The target is a Nudix hydrolase domain-containing protein from Rhodobacterales, or possibly one domain of it: MFEDTPIRPTVRVVIRKGPLVLVQVKSREGGPRYLTLPGGRQEPGESMADCARRECLEEIGVIPVLGDVLHVADVFRTREGGLRQLSEVLFAATVPDSYVPRLGSHPDKRQVATDWVDPAACGADFLPRYDLALIDPDAPVYLGALRCETP

The starting binder is a nanobody of 123 residues: DVQLVESGGGLVQPGGSLRLSCAASGFLSSFPRAGWFRQAPGKEREFIGGILIKIGYPYYAVSVKGRFTISRDNSKNTLYLQMNSLRPEDTAVYYCAARKDKGSLSLRDKAYWGQGTLVTVSS

Predicted structure:
């Protein structure tokens, strides 16, 4: 059964430094680590761009400069209590060269770090598997339906 | 818990300005988010904008961006809404809201609410 109302509109950012991508490192107590792209749920009436800026400032302590939309996906997240469905839009984004990865003012509950990772080297830890699109220069804009299970 | 009380509503002519205040009875700085909503007669409550309380970063619904400004003063436990270039369509009861987590302010049963203050924009 679903815990929440219907589909959640969500915005994520893809911030690169060479081959590296900026991620939130997450862990549930006693569980394995996993990686997510910074971002979150859009408020009614808020634009996607404003959502991305607000979420990044709150979670990783920086307001990114947004580029174009890179991808769109349906995300089906399975967890105890049922299935959650998100509509996710991924924006290209940049941060100042001086940015040092850190936690923002209100990081996600499970966020233990912010870090640069190589998606080709540790992609299996991505939830959802956005690494597959991030390493593929021919990845389509619409990635289809992605399933993931949070540990 | 926190109690929220709005003030500053009234009658104003089109093109005018008003500043609303929302006094909190508790530590407003302990909340990640607070914001403003409005409800016109016969319509659903509409999100206007919010603010990340700790760092003072505002964000707005497209309908008011550029005309309205949200701010806060943590030392006075007060949230503000500065409304400029008011139009008859801005006539509504204005509510402030605060939420203890990062969830959406638009989930009414998950937020603390004030009782509202009426703003009427009419010539």
């Amino acid at each position: 059964m679903f815990e929440d109302t219907p589909i959640r509109p969500t915005v994520r950012v893809v911030i690169r430094k060479g081959p590296l991508v900026l991620v939130q490192v997450k862990s549930r107590e006693g569980g394995p680590r996993y990686l997510t792209l910074p971002g979150g749920r859009q408020e009614p009436g808020e634009s996607m761009a404003d959502c991305a800026r607000r979420e990044c400032l709150e979670e990783i302590g920086v307001i990114p400069v947004l580029g174009d939309v890179l991808h769109v996906a349906d995300v089906f997240r399975t967890r105890e209590g049922g299935l959650r469905q998100l509509s996710e839009v991924l924006f290209a984004a940049t941060v100042p060269d001086s940015y040092v990865p850190r936690l923002g003012s209100h990081p996600d509950k499970r966020q233990v770090a912010t870090d640069w990772v190589d998606p080709a080297a540790c992609g299996a830890d991505f939830l959802p598997r956005y690494d597959l699109a991030l390493i593929d220069p021919d990845a389509p804009v619409y990635l289809g339906a992605l399933r993931c299970e949070t540990p | 818990d926190v109690q929220l009380v709005e003030s500053g509503g009234g009658l104003v002519q089109p093109g005018g300005s008003l500043r609303l205040s929302c006094a909190a009875s508790g530590f407003l700085s302990s909340f990640p988010r607070a914001g403003w909503f409005r409800q016109a007669p016969g319509k659903e409550r509409e999100f206007i904008g919010g603010i990340l309380i700790k760092i003072g970063y505002p964000y707005y619904a497209v309908s008011v961006k550029g005309r309205f400004t949200i701010s806060r003063d943590n030392s006075k436990n007060t949230l503000y809404l500065q409304m400029n270039s008011l139009r008859p369509e801005d006539t509504a009861v204005y509510y402030c809201a605060a939420r203890k987590d990062k969830g959406s302010l638009s989930l009414r049963d998950k937020a603390y609410w004030g009782q509202g203050t009426l703003v009427t924009v009419s010539s």

The site centers on the target helix bearing Arg54, Glu55, Leu57 and Glu58. It also takes in Arg41 on a strand, the adjoining loop around Glu43 and Pro44, and another loop around His106. Residues are numbered sequentially along each chain, not by an antibody scheme. All structures and binding effects described here are computed, not measured. Each design is made from, and compared with, the best one so far, called the parent sequence.

Q: The binder's Leu52, in CDR2, rests against Arg54 and Glu58 of the target helix. Is predicted binding gained or reduced with L52K?

A: Reduced. The model cannot place this design reliably, so its contacts are unknown. Leucine probably suits the hydrocarbon stems of those two charged side chains, whereas lysine brings a positive charge close to Arg54.

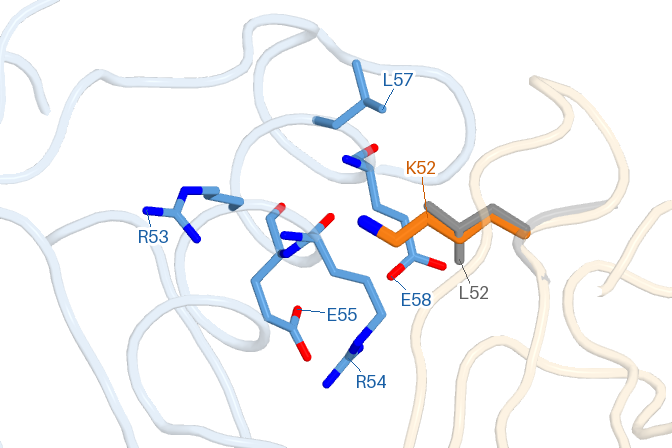
L52K is overlaid on the parent's pose, with the old side chain in gray, the new one in orange, and target residues including Arg54 and Glu58 in blue. These views use one predicted model apiece and draw its polar contacts as dashes; only those that persist from model to model count as bonds in the text.

Q: In CDR1, Arg33 forms salt bridges with the target's Glu43, Glu55 and Glu58, while lying near the like charge of its Arg54. Does R33P reduce the binder's predicted affinity?

A: Yes, it reduces it, and no dependable bound structure emerges. Proline has neither the reach nor the charge to pair with the glutamates, and its ring may also distort the backbone.

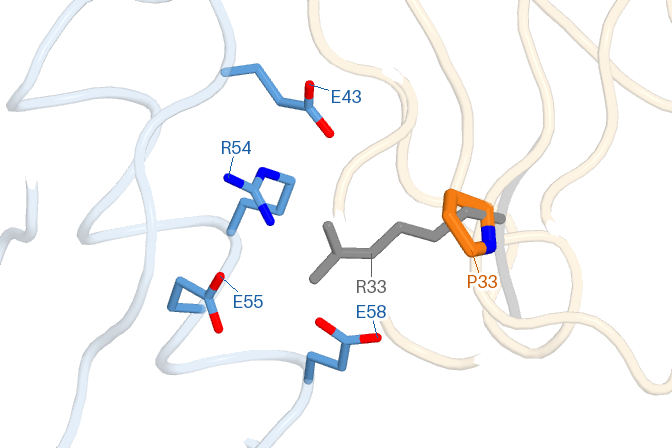
R33P is overlaid on the parent's pose among target Glu43, Arg54, Glu55 and Glu58.

Q: In CDR3, Gly103 has no consistent target contact, and Ser104 hydrogen-bonds to the target's Glu43. With G103K + S104H, would you expect a stronger or weaker binder?

A: Weaker, by prediction, with an uncertain position on the target. The loop may miss the flexibility of glycine or the hydrogen bond of serine, but the two changes cannot be judged separately.

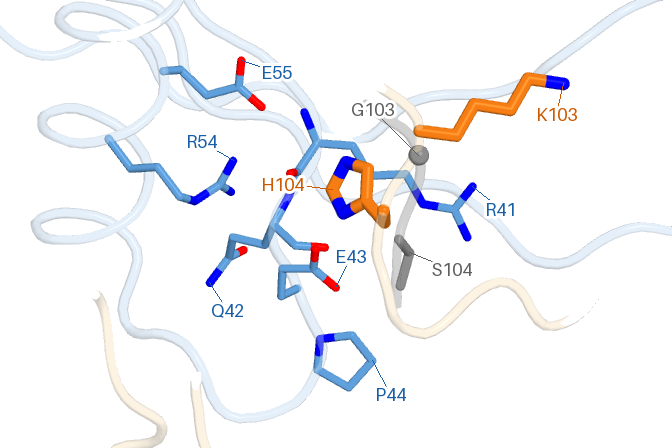
G103K + S104H is shown with target residues including Arg41, Glu43 and Glu55.

Q: The binder's Arg33 pairs with the target's glutamates, while Ile55 in CDR2 touches target Leu57 and Ser105. Is binding gained or reduced with R33W + I55Y?

A: Reduced in the prediction, which settles on no clear complex. Like proline, tryptophan removes the positive charge at position 33. That could be explanation enough, though the bulky tyrosine may contribute.

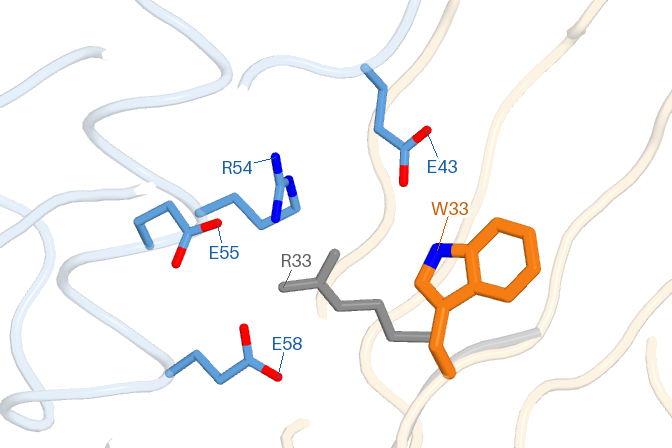
R33W is overlaid on the parent's pose beside target Glu43, Arg54, Glu55 and Glu58.

Q: Pro32 in CDR1 sits against the target's His106. Does P32Y lower the computed affinity?

A: Yes, it lowers it. The modelled complex is too uncertain to show what the tyrosine touches. A large aromatic ring may not fit where the compact proline does.

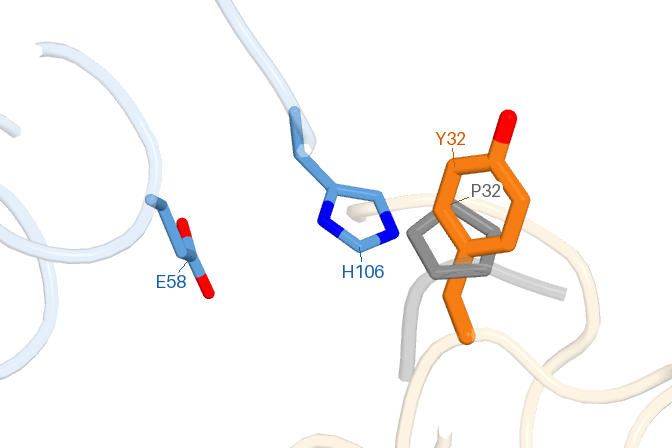
P32Y is shown with target Glu58 and His106.

Q: Leu107 in CDR3 only grazes the target's Arg41. If L107D is made, would you call the result a stronger or weaker binder?

A: Much stronger, as predicted, and this design becomes the parent sequence. Asp107 forms a salt bridge with Arg41, and the binder's Ser104 now lies against that arginine too. The gain probably comes from replacing a little-used hydrophobic side chain with a charge that complements the target.

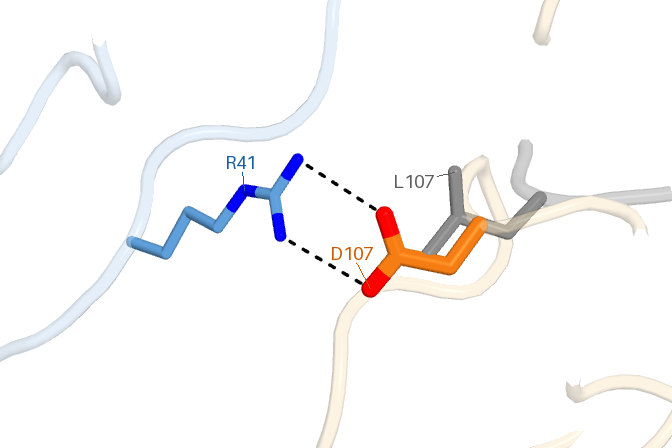
L107D is shown with target Arg41.

Q: The binder's Ile55 now touches target Leu57, while its Ser104 meets target Arg41 and hydrogen-bonds to Glu43. Is predicted binding gained or reduced with I55P + S104E?

A: Gained, and both changes join the parent sequence. Pro55 keeps the Leu57 contact, and neighboring Lys54 reaches target Ser105. Glu104 lies against Arg41 and Glu43 and takes over the Arg41 salt bridge from Asp107, though it sits near the like charge of target Glu55. The benefit could come from a stiffer CDR2, the new charge pairing or both.

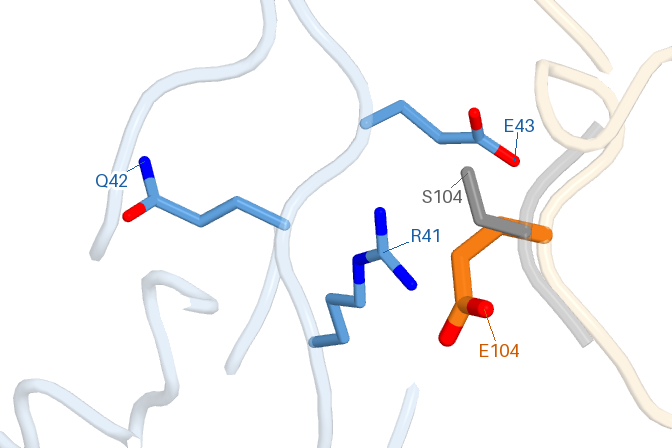
S104E is shown with target Arg41, Gln42 and Glu43.

Q: Tyr57 in CDR2 spreads across the target's Arg54, Leu57 and Ile63. Does Y57V reduce the binder's predicted affinity?

A: Yes, sharply. Valine keeps only the contact with Leu57, which the binder's Leu52 now touches as well. Hydrophobic character alone seems insufficient here, since a short branched side chain cannot cover the surface that the ring does.

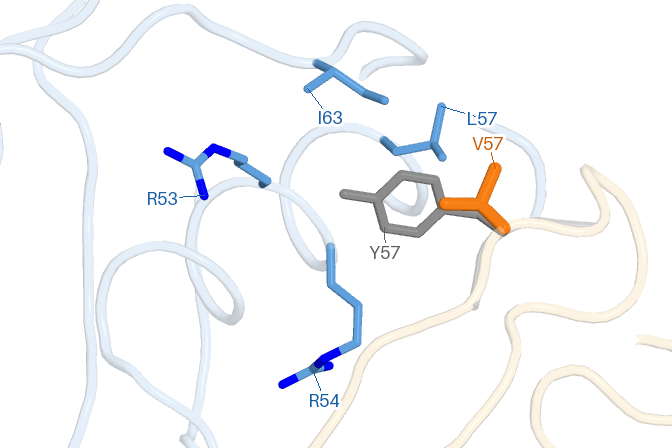
Y57V is shown with target Arg53, Arg54, Leu57 and Ile63.

Q: In the parent sequence, Ser106 of CDR3 hydrogen-bonds to target Glu43 through both backbone and side chain, and touches Pro44. Would you expect S106G to give a stronger or weaker binder?

A: A far weaker one, in the model. Glycine loses both bonds and the Pro44 contact, and only brushes Glu43. The binder's Arg33 regains a salt bridge with Glu43, and its framework Phe47 meets Pro44, but these apparently cannot make up for the missing hydroxyl and a looser loop.

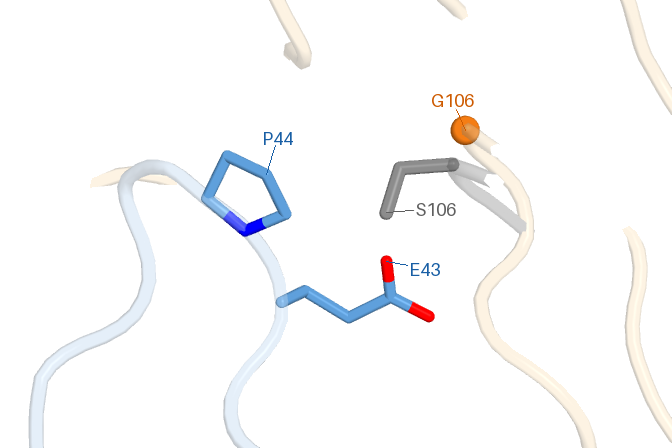
S106G is shown with target Glu43 and Pro44.

Q: The binder's Glu104 forms a salt bridge with target Arg41, touches Glu43 and lies near Glu55. Is binding gained or reduced with E104Y?

A: Neither; predicted binding is about the same, and the parent sequence keeps Glu104. Tyrosine lies along the target from Arg41 through Pro44, and the binder's Asp107 resumes its salt bridge with Arg41. Broader contact and a substitute acidic partner plausibly offset the lost glutamate.

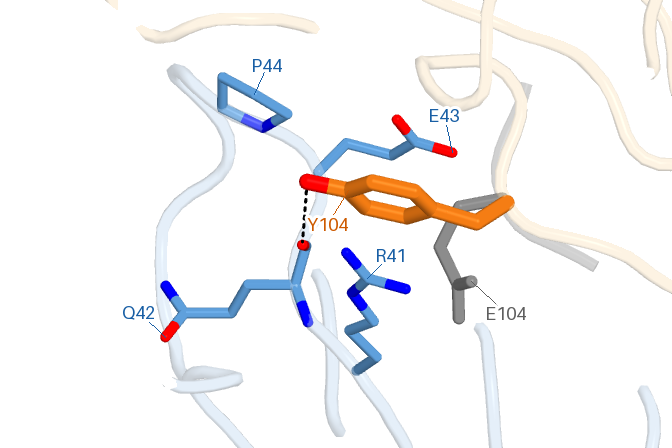
E104Y is shown with target Arg41, Gln42, Glu43 and Pro44.

Q: The binder's Ser106 holds the acidic Glu43 of the target by hydrogen bonds. Does S106R reduce the predicted affinity?

A: Yes, by a wide margin. Arginine still touches target Pro44, but instead of pairing with Glu43 it ends up near the positive Arg41. The binder's Arg33 does bridge to Glu43, yet the hydrogen bonds from position 106 and from the Leu105 backbone are gone. Charge repulsion and those lost bonds are the likely causes.

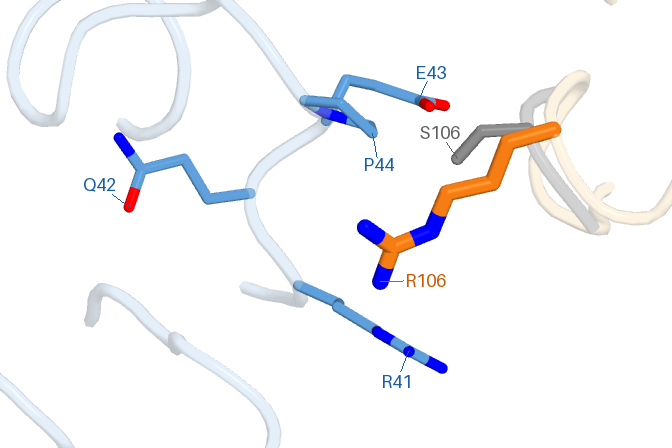
S106R is shown with target Arg41, Gln42, Glu43 and Pro44.

Q: If that same serine, bonded to target Glu43 and resting on Pro44, undergoes the change S106Y, is the result a stronger or weaker binder?

A: Much weaker, as computed. Tyrosine preserves the backbone hydrogen bond and the Pro44 contact but loses the side-chain bond to Glu43. Glycine and arginine lose it too, which suggests that a hydroxyl close to the backbone is what matters.

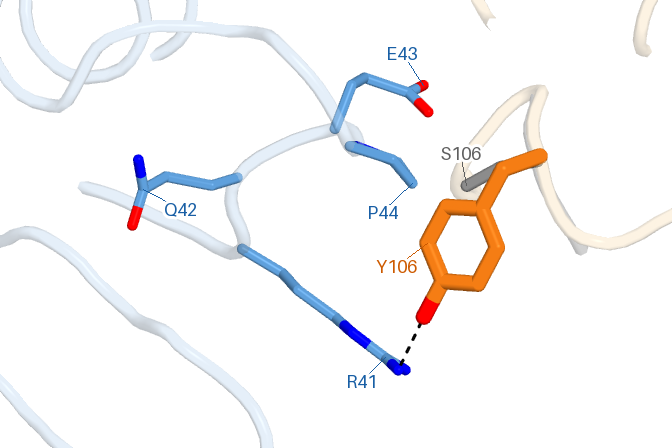
S106Y is shown with target Arg41, Gln42, Glu43 and Pro44.

Q: Tyr59 in CDR2 leans on the target's Glu46 and Arg54. Is predicted binding gained or reduced with Y59G?

A: Greatly reduced, and the model finds no trustworthy arrangement of the two proteins. Removing the ring probably leaves a gap beside Arg54, and glycine may also loosen the binder's backbone.

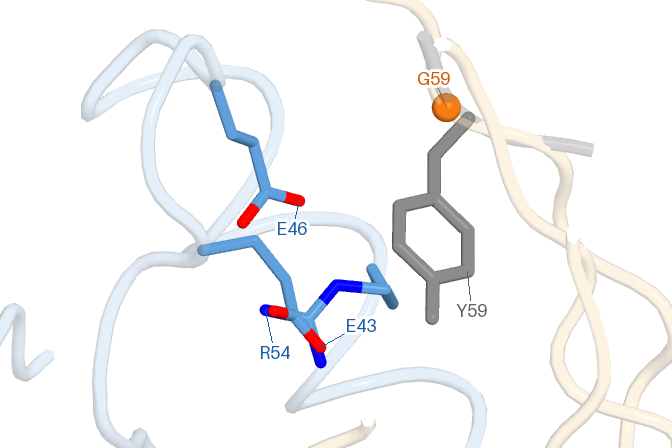
Y59G is overlaid on the parent's pose near target Glu43, Glu46 and Arg54.

Q: Tyr59 thus touches both an acidic and a basic target residue. Does Y59D lower the binder's computed affinity?

A: Yes, severely, again leaving the complex uncertain. Aspartate could in principle pair with target Arg54, but it is short and would sit near the acidic Glu46. Together with the glycine result, this points to a need for tyrosine's broad surface.

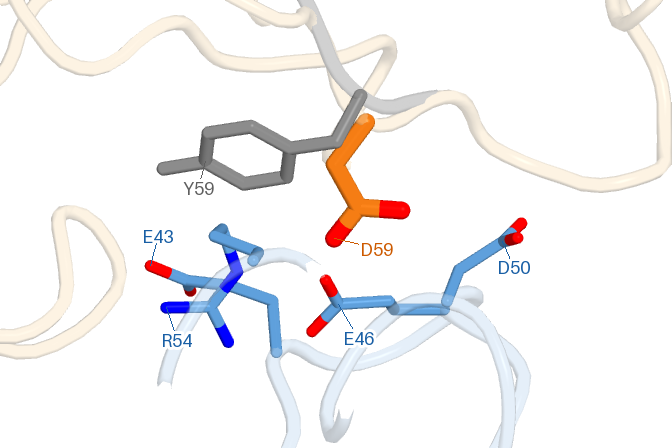
Y59D is overlaid on the parent's pose near target Glu43, Glu46, Asp50 and Arg54.

Q: Pro32 in CDR1 still lies against the target's His106. With P32S, would you expect a stronger or weaker binder?

A: Far stronger, by prediction, and the change enters the parent sequence. Serine keeps the His106 contact. Elsewhere, Lys102 in CDR3 gains contact with target Asp108, and the binder's Arg33 loses its salt bridge with Glu55. These shifts do not clearly explain so large a gain. A small, more flexible residue may let the loops settle in a way that rigid proline and bulky tyrosine do not.

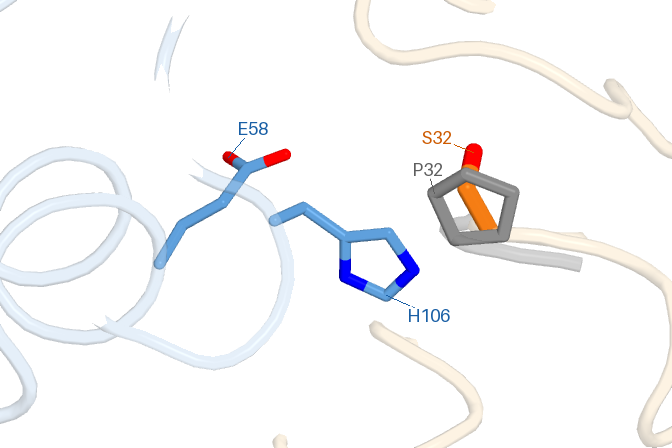
P32S is shown with target Glu58 and His106.

Q: The binder's Leu52 remains against Arg54 and Glu58 of the target helix. Is predicted binding gained or reduced with L52N?

A: Heavily reduced, with no reliable placement from which to read contacts. Asparagine is close to leucine in size but polar. Since lysine also fares worse, this position appears to need a nonpolar side chain despite its charged neighbors.

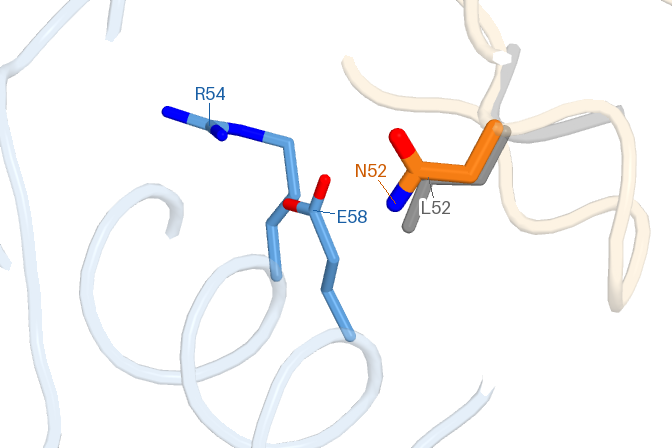
L52N is overlaid on the parent's pose beside target Arg54 and Glu58.

The best design of the series carries P32S + I55P + S104E + L107D. Its interface is modelled with confidence, and its predicted binding is far better than that of the start.

Its sequence is: DVQLVESGGGLVQPGGSLRLSCAASGFLSSFSRAGWFRQAPGKEREFIGGILIKPGYPYYAVSVKGRFTISRDNSKNTLYLQMNSLRPEDTAVYYCAARKDKGELSDRDKAYWGQGTLVTVSS

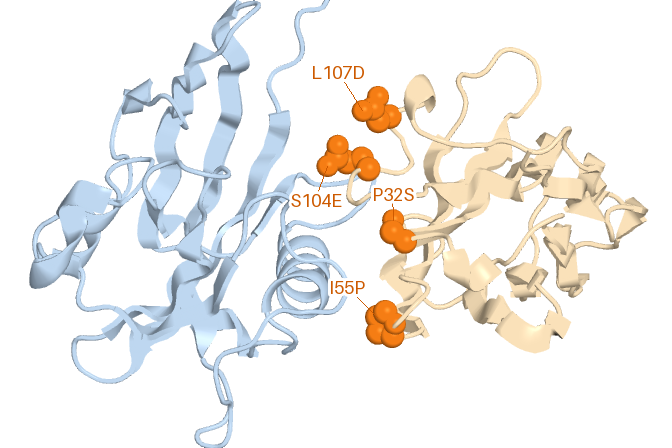
The whole final complex is shown with the target in pale blue, the binder in pale orange, and the side chains that differ from the start as orange spheres.

Along the target helix, the predictions favor nonpolar and aromatic surface from CDR2: leucine at 52 against Arg54 and Glu58, and tyrosines at 57 and 59 against Arg54, with Tyr57 extending to Leu57 and Ile63. Proline at binder position 55 is compatible, though its own contribution is not isolated. The target's acids are met by positive side chains, with the binder's Arg33 pairing with Glu58, and its Lys102 with Glu55, Glu59 and Asp108. From the framework, Lys65 bridges to target Asp50, and Val62 makes a backbone hydrogen bond with Gly45, although these two positions, like 102, are never varied.

At the target's loops, the predictions favor small side chains: serine at binder position 32 beside target His106, and serine at binder position 106 to hydrogen-bond with target Glu43. They also favor an acidic partner for target Arg41, from position 104 or 107. With Asp107 present, tyrosine serves about as well as glutamate at 104. The changes to avoid, on these predictions, are polar or charged residues at 52, loss of the rings at 57 and 59, loss of the arginine at 33, bulk at 32, and either removing or enlarging the side chain of Ser106.